Designing a nanobody against a Cronartium Y3-like protein

The target is the glycan binding protein Y3-like domain-containing protein of Cronartium quercuum f. sp. fusiforme: MSFNIRNLVILSFALFAYVYGKCRTSGATYGTPANRARASQALQSVCAELAGTYGASETKSTCRDSPENVRFNFVLQHVKNGQRVIDANECMDGMNKEITGCNQGGDTTYTNWRYSVDPNTGLCQ

The starting nanobody, numbered sequentially like the target, is: QVQLVESGGGLVRPGGSLRLSCAASGSIGYILSMGWYRQAPGKQRELVARIEIFGDTIYADSVKGRFTISRDNAKNAVYLQMNSLKPEDTAVYYCNAKFIARRELEYWGQGTQVTVSS

Backbone model:
């Protein structure tokens, strides 16, 4: 089967269109760019807590305050059956894509993991 | 801080139905998940059903197809519809809720008895 340039381009676009993140379109933002950077800076401690073993569909979460009356909610989910381990670096990479890609919070599933980072007004519990 | 109040337990014949309800009250934060566990005499507490923040539902194999979990986010409530009940479903059913916080917060209800007997 020979592919012409149009068929190859169509196949490439279909592959790229297969992976989409989802940004929230309402609710609080991270605030200033400096405060958004604080969410990214928190990921080392966040992912030290969230890394480890997850069962099927299991979620774990944590929260961090910021000086702008905005808290950051972090949720990680294993989206497949069985047990799976995630290390801190993989956790940080996935979470940071949501922070840098979505100013009002992001929620994206990659293969085995759903990453959610959601700024809210107020303080953590 | 948070109280979970279960209701809807009772005595029912095999093949019957019950609907359990659990409402969270108090300083309600951001709910991560809510669900139902059960403990029969002489057995360990086991998961029955959970609904996660993103809407995924998780069921024990023994109840799949017979039990349905649902939630009402406005009321901070979770429900368990139990159909085709069997004597093996006899247990104390506990509501559980987890909240997003600096450290994960987990609360348990007091339990409601479900008895399936002739």
């Amino acid at each position: 089967m020979s592919f012409n340039i149009r068929n190859l381009v169509i196949l490439s676009f279909a592959l790229f269109a297969y992976v989409y993140g989802k940004c929230r379109t309402s609710g609080a933002t991270y605030g200033t760019p400096a405060n958004r950077a604080r969410a990214s800076q928190a990921l080392q401690s966040v992912c030290a807590e969230l890394a480890g073993t997850y069962g099927a569909s299991e979620t774990k979460s944590t929260c961090r305050d910021s000086p702008e009356n905005v808290r950051f909610n972090f949720v990680l989910q294993h989206v497949k059956n069985g047990q799976r381990v995630i290390d801190a670096n993989e956790c940080m990479d996935g979470m940071n894509k949501e922070i840098t890609g979505c100013n009002q919070g992001g929620d994206t599933t990659y293969t085995n993991w759903r990453y959610s980072v959601d700024p809210n007004t107020g303080l953590c519990q | 801080q948070v109280q979970l109040v279960e209701s809807g337990g009772g005595l029912v014949r095999p093949g019957g139905s019950l609907r359990l309800s659990c409402a969270a009250s108090g300083s309600i934060g951001y709910i991560l998940s809510m669900g139902w566990y059960r403990q029969a005499p002489g057995k360990q507490r086991e998961l029955v059903a959970r609904i996660e923040i993103f809407g995924d539902t998780i069921y024990a194999d023994s109840v799949k197809g017979r039990f349905t979990i649902s939630r009402d986010n406005a009321k901070n409530a979770v429900y368990l519809q139990m159909n085709s009940l069997k004597p093996e479903d006899t247990a104390v059913y506990y509501c559980n809720a987890k909240f997003i916080a600096r450290r994960e917060l987990e609360y348990w209800g007091q339990g409601t008895q479900v008895t399936v007997s002739s």

All structures and outcomes here are computed predictions that no experiment has checked.

1. Which label fits the predicted effect of the binder mutations Gly29Gln + Leu32Tyr + Asp56Asn: beneficial, detrimental or neutral? Strongly detrimental, so the starting nanobody remains the working design. In it, Gly29 of CDR1 grazes target Gln125, Leu32 rests on target Thr59, Lys60, Ser61 and Val75, and Asp56 of CDR2 hydrogen-bonds to target Gln77. The candidate cannot be placed reliably on the target. Tyrosine may be too bulky for leucine's site, though any of the three mutations could be responsible.

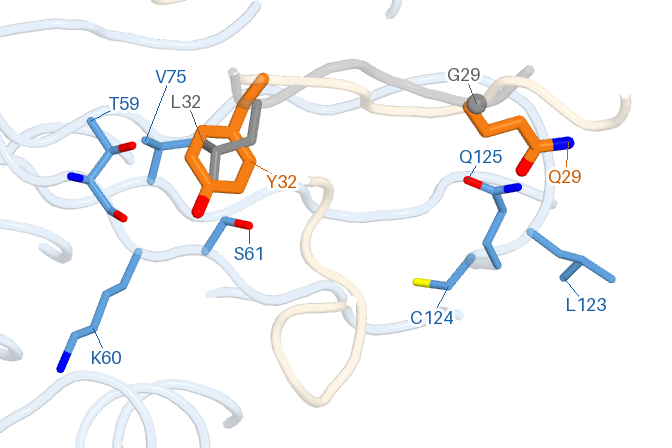
Leu32Tyr and Gly29Gln are overlaid on the earlier pose near target Thr59, Ser61, Val75 and Gln125, with old side chains gray, new ones orange and target residues blue. The close-ups each come from a single predicted structure, whose polar contacts are dashed; the text counts only contacts that most of the models share.

2. Is Gly29His + Tyr30Lys + Lys98Arg predicted to improve on the working design? Yes, and all three are carried forward. Histidine supplies a side chain where glycine had none, lying against target Gln125 and hydrogen-bonding to it. In CDR3, Arg98 bonds to the backbone of target Thr59, whereas lysine made no lasting contact. These gains apparently outweigh the losses: Lys30 gives up tyrosine's packing on target Asn73 and bond to Asp118, and binder Ser27 loses its backbone bond to target Gln125.

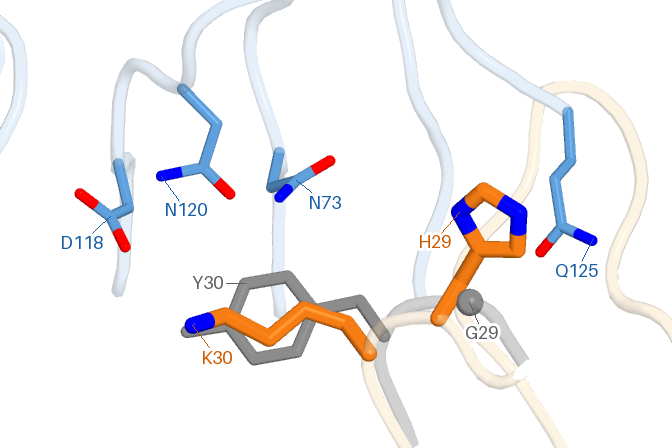
Tyr30Lys and Gly29His are shown with target Asn73, Asp118, Asn120 and Gln125.

3. What is the model's verdict on His29Asp + Arg98Lys + Arg102Gly? Very unfavourable, with much weaker predicted binding and no dependable pose. Two mutations remove the side chains just gained. The third takes away CDR3's Arg102, which forms a salt bridge with target Asp65 and uses its backbone to bond to target Thr62 and Gln125. Glycine has no charge and makes a loop more flexible, so it is a plausible culprit, though not a proven one.

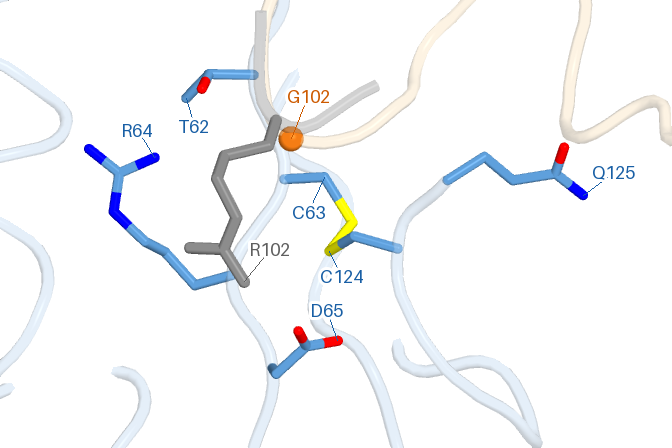
Arg102Gly is shown with target Thr62, Asp65, Cys124 and Gln125.

4. Is complex formation predicted to be favoured or disfavoured by Ile100Thr + Arg103Asn? Heavily disfavoured, and the model finds no convincing arrangement. Ile100 in CDR3 sits against Ser61, Asn73 and Val75 on the target's strands, while binder Arg103 has no stable contact. Suspicion therefore falls on threonine, which keeps isoleucine's branching but is smaller and more polar.

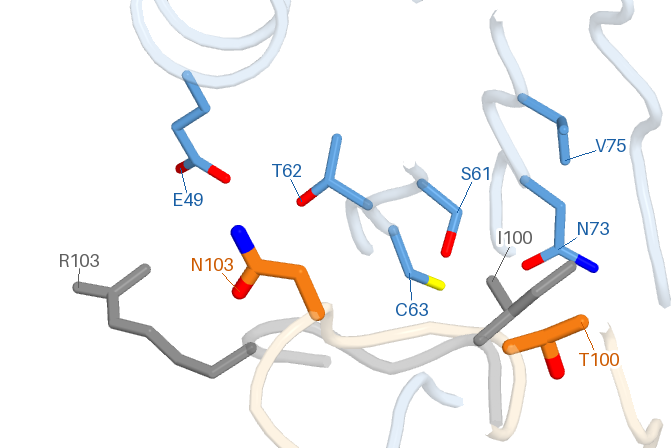
Ile100Thr and Arg103Asn are overlaid on the earlier pose near target Glu49, Ser61, Asn73 and Val75.

5. Briefly, what does Ser27Phe + Glu104Ser do to predicted binding? It improves it, and this candidate becomes the working design. Ser27 in CDR1 only brushed target Gln125; phenylalanine packs against it and restores the backbone hydrogen bond. Binder His29 now lies on target Arg71, bonds to the backbone of Leu123 and reaches Gln125 through its own backbone. Ser104 drops glutamate's faint contact with target Ser61, and binder Arg98 lets go of target Thr59. A better-seated CDR1 seems the likeliest source of the gain.

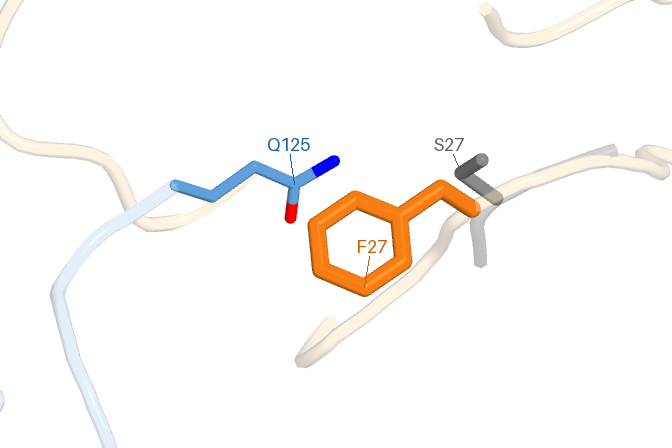
Ser27Phe is shown with target Gln125.

6. Would you expect Glu52Arg + Ile58Leu + Ile100Thr to be beneficial, detrimental or neutral? Severely detrimental in the model, which offers no trustworthy pose. In CDR2, Glu52 packs against and hydrogen-bonds to target Thr59, and Ile58 leans on target Ser57. Arginine reverses the charge at position 52 and replaces a hydrogen-bond acceptor with a donor. Ile100Thr has also now appeared in two poor candidates with different partners, which strengthens the case against it.

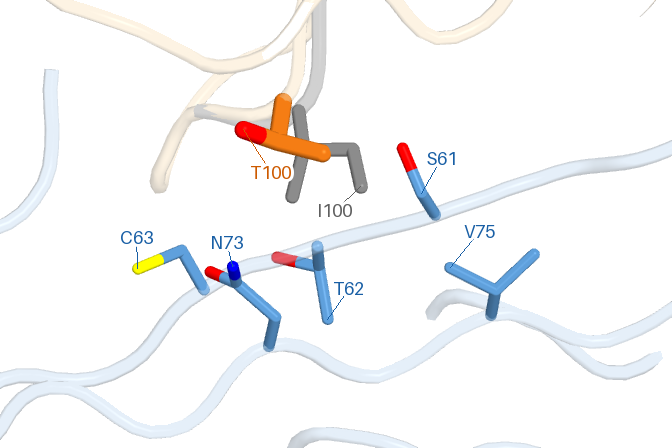
Ile100Thr is overlaid on the earlier pose near target Ser61, Asn73 and Val75.

7. Does the model rate Phe54Val + Leu105Val above the working design? No, it is a long step backward, with the binder's position left uncertain. Phe54 in CDR2 spreads over target Val75, Gln77, Arg114 and Ser116, and Leu105 in CDR3 rests against target Gln125. Valine keeps both sites hydrophobic but is probably too short to preserve that packing.

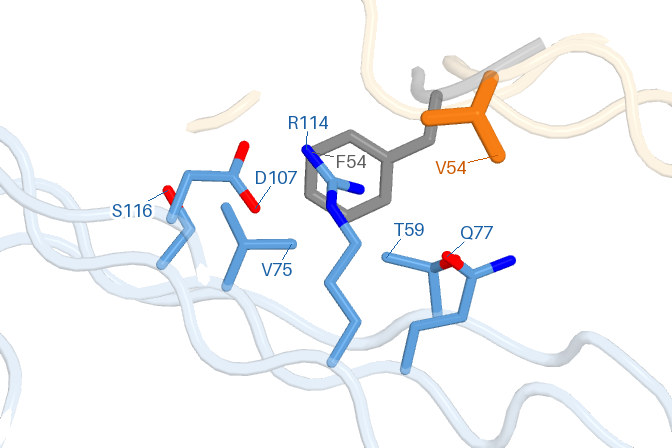
Phe54Val is shown with target Val75, Gln77, Arg114 and Ser116.

8. What's the verdict on Phe54Tyr + Asp56Ile? Decidedly unfavourable: predicted binding is far weaker, and no credible complex emerges. Tyrosine keeps the ring but adds a hydroxyl, which needs room and a polar partner. Isoleucine's side chain cannot reproduce the hydrogen bond that Asp56, lying against target Ser57, makes to target Gln77. Either could explain the result.

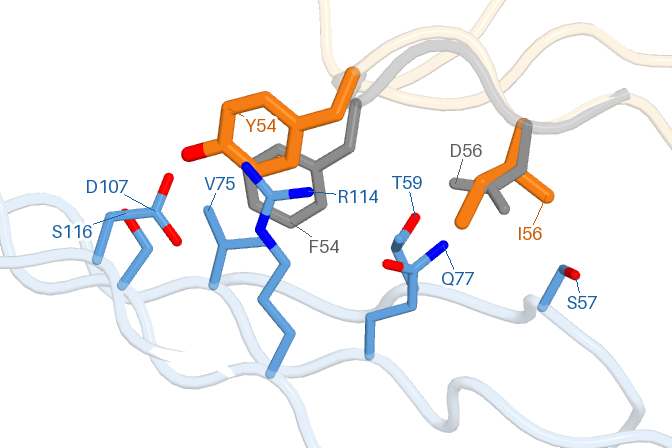
Phe54Tyr and Asp56Ile are overlaid on the earlier pose near target Ser57, Val75, Gln77 and Arg114.

9. Does Phe54Leu + Phe99Tyr favour or disfavour the modelled complex? It disfavours it sharply, leaving the pose unresolved. Phe99 in CDR3 only skims target Ser61 and Gln125, so it has little direct contact to lose. Leucine at 54 is closer in size to phenylalanine than valine is, but it lacks the flat face that may suit the patch around target Val75 and Arg114.

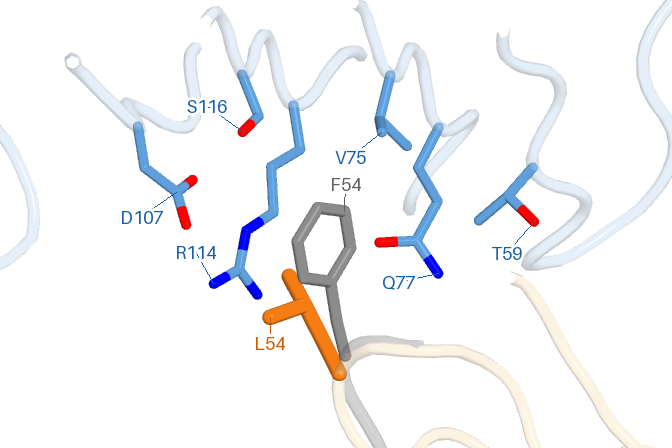
Phe54Leu is overlaid on the earlier pose near target Val75, Gln77, Arg114 and Ser116.

10. In short, how does His29Ala + Leu32Asn affect predicted binding? It impairs it greatly. Ala29 keeps the backbone bond to target Gln125 and packs there, but histidine's links to target Arg71 and Leu123 vanish, as does binder Phe27's backbone bond. Asn32 trades leucine's broad packing for a hydrogen bond to target Thr59. That bond, even with new packing by binder Ile53 and Phe54, appears to be poor compensation.

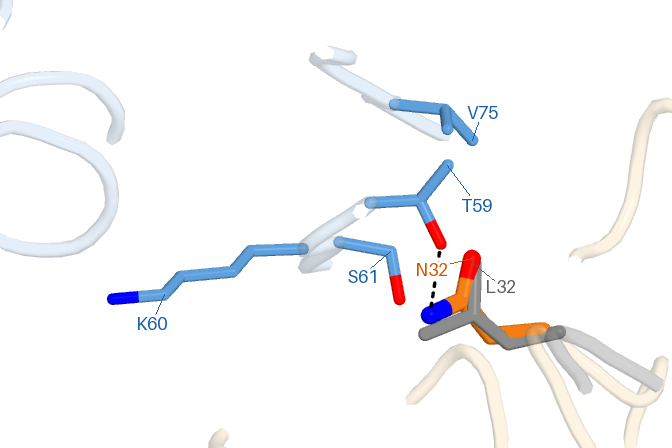
Leu32Asn is shown with target Thr59, Lys60, Ser61 and Val75.

11. Is the predicted effect of Asp56Gln + Ile58Val beneficial, detrimental or neutral? Beneficial, and both mutations join the working design. Gln56 keeps aspartate's packing on target Ser57 and its bond to Gln77, while the smaller Val58 eases away from Ser57. Binder Glu52 gains packing on target Ser57 and Glu58, and binder Arg98 recovers its bond to the target's Thr59 backbone, although Phe54 leaves target Ser116. The pair may let CDR2 settle more snugly along this strand.

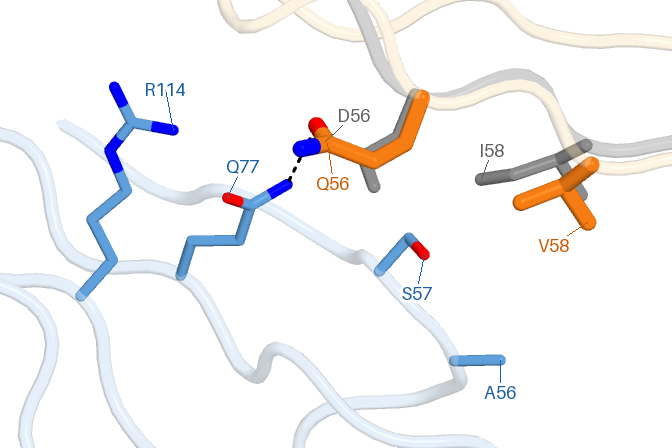
Asp56Gln and Ile58Val are shown with target Ala56, Ser57, Gln77 and Arg114.

12. Is Phe27Met + Ile100Tyr a predicted improvement on the working design? No, it falls far behind. Met27 loses phenylalanine's hold on target Gln125, and Tyr100 still meets target Ser61 and Val75 but misses Asn73. Binder His29 loses its packing on target Arg71 and its backbone bond to Gln125, and binder Leu32 leaves target Val75. New contacts around target Ala56 and Thr59 suggest a shift toward the CDR2 side at CDR1's expense.

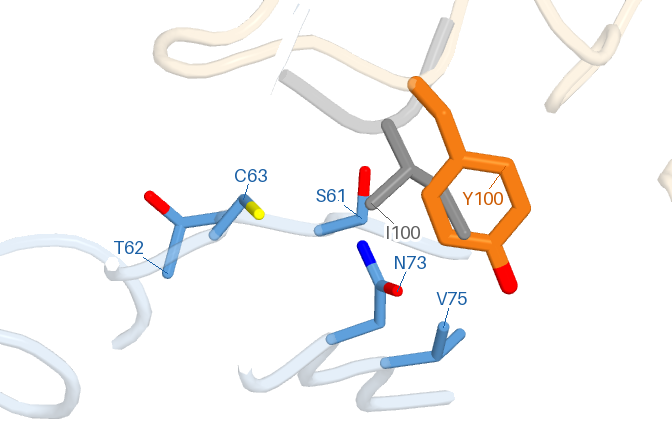
Ile100Tyr is shown with target Ser61, Asn73 and Val75.

13. How does the model judge Phe27Val + Phe54Gly? Very unfavourably, with predicted binding much reduced. Val27 makes no persistent contact, and neighbouring His29 slips off target Arg71. Gly54 merely grazes target Arg114, where the ring covered Thr59, Val75, Gln77 and Arg114. Removing both aromatic side chains probably loosens two separate parts of the interface at once.

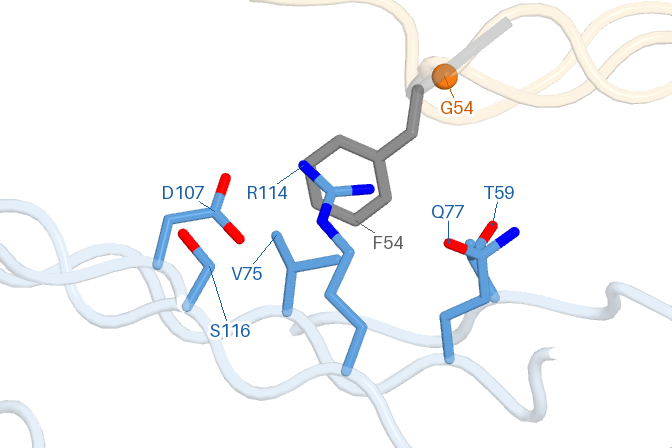
Phe54Gly is shown with target Thr59, Val75, Gln77 and Arg114.

14. Is the complex expected to be favoured or disfavoured by Ile28Lys + Phe99Tyr? Disfavoured, though not drastically. Lys28 loses isoleucine's slight touch on target Gln125, and Tyr99 brushes target Ser61 just as phenylalanine did. The larger changes are indirect: binder Phe27 and His29 lose their backbone bonds to target Gln125, and Phe27 its packing, while binder Lys30 gains a salt bridge with target Asp118. Residues that hardly meet the target may still hold CDR1 in shape.

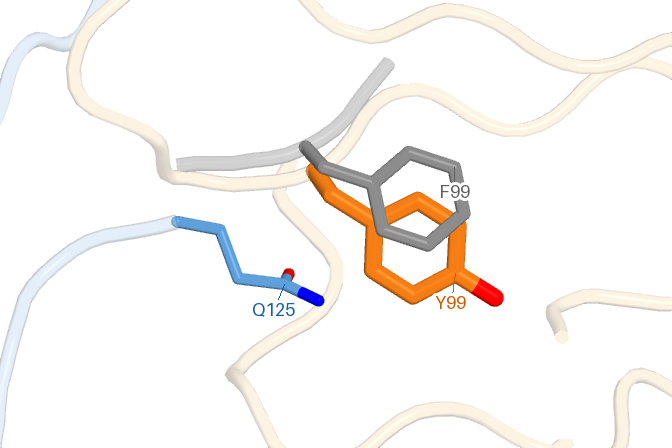
Phe99Tyr is shown with target Gln125.

15. Briefly, what is predicted for binding with Phe27Met + Leu32Ala? It is badly impaired. Met27 keeps the backbone bond to target Gln125 this time, but again does not pack there. Ala32 retains only a trace of contact with target Ser61. Binder Ile53 gains packing on target Thr59 and Val75, yet binder His29, Arg98 and Ile100 each lose a contact. Alanine probably leaves too much of leucine's space empty.

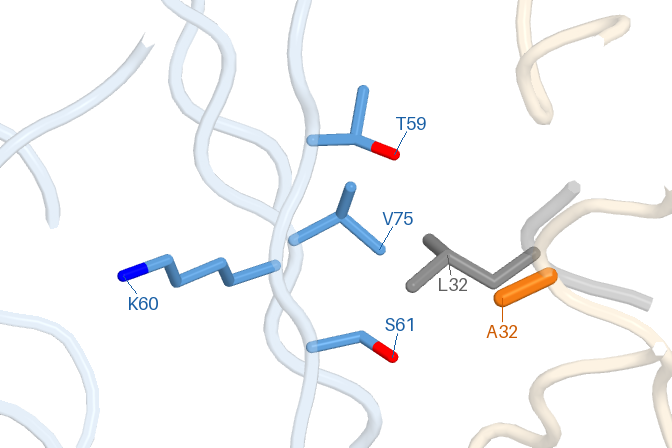
Leu32Ala is shown with target Thr59, Lys60, Ser61 and Val75.

16. Which label does the model give Gln56Tyr + Ile100Met + Leu105Tyr: beneficial, detrimental or neutral? Detrimental by a wide margin, with no reliable pose. Bulky rings replace the glutamine that bonds to target Gln77 and the leucine beside target Gln125. Methionine is hydrophobic but more flexible than isoleucine, and may fit target Ser61, Asn73 and Val75 less well. The three effects cannot be separated.

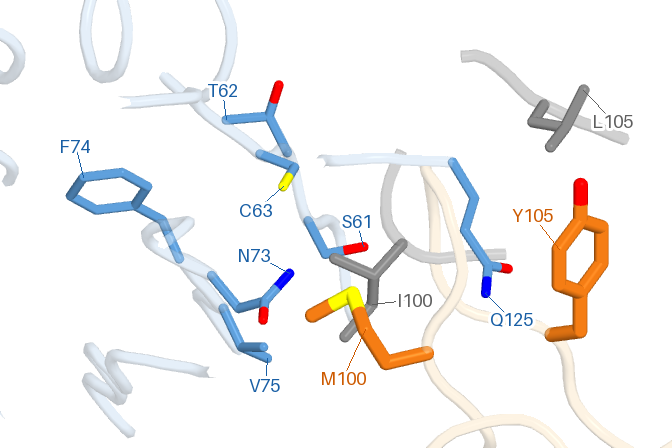
Ile100Met and Leu105Tyr are shown with target Ser61, Asn73, Val75 and Gln125.

17. Is Leu32Ile + Phe54Leu predicted to surpass the working design? No, it is a clear step backward, though not a severe one. Ile32 preserves most of leucine's packing, missing only target Lys60, but Leu54 holds on to target Arg114 alone. Binder Ile100 also leaves target Ser61 and Val75. New polar links, including a salt bridge from binder Arg98 to target Glu58, do not seem to make up for the lost packing.

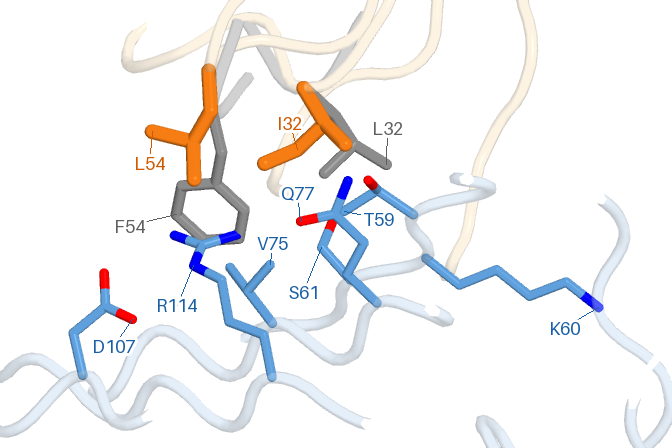
Leu32Ile and Phe54Leu are shown with target Thr59, Lys60, Val75 and Arg114.

The best design is candidate 11, which carries Ser27Phe + Gly29His + Tyr30Lys + Asp56Gln + Ile58Val + Lys98Arg + Glu104Ser. It is predicted to be far better than the start, and its interface is modelled with confidence.

Its sequence is: QVQLVESGGGLVRPGGSLRLSCAASGFIHKILSMGWYRQAPGKQRELVARIEIFGQTVYADSVKGRFTISRDNAKNAVYLQMNSLKPEDTAVYYCNARFIARRSLEYWGQGTQVTVSS

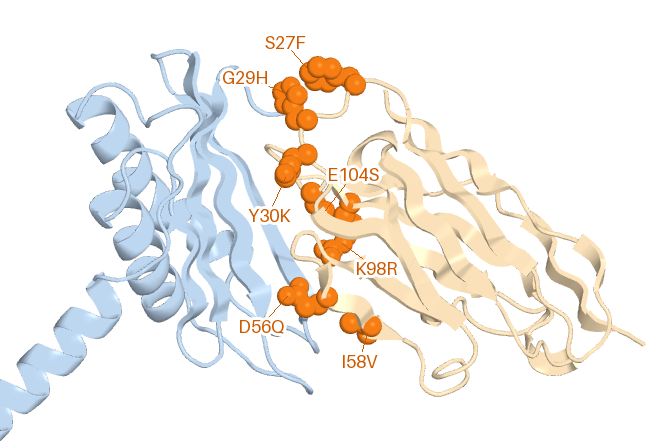
The final complex shows the target in pale blue and the binder in pale orange, with side chains that differ from the start as orange spheres.

What, then, does this target want? Every candidate combined mutations, so preferences at single positions are inferences. The predictions favour covering the strand surface around target Thr59, Ser61 and Val75 with well-fitted hydrophobic side chains: binder Leu32, Phe54 and Ile100. At the end of the target chain, they favour an aromatic Phe27 and Leu105 against Gln125, with His29 lying on Arg71 and bonding to Gln125 through its backbone.

The favoured polar contacts run from binder Glu52 and Arg98 to target Thr59, from binder Gln56 to target Gln77, and from binder Arg102 to target Asp65. The backbones of binder Ala101 and Arg102 add bonds to target Thr62, Cys63 and Gln125.

The predictions argue against shrinking, enlarging or adding polarity to the side chains at binder positions 32, 54 and 100, where even close substitutes appear only in poorer candidates. They also discourage replacing Phe27, giving up hydrogen bonding at position 56, or trading established packing for a new polar contact.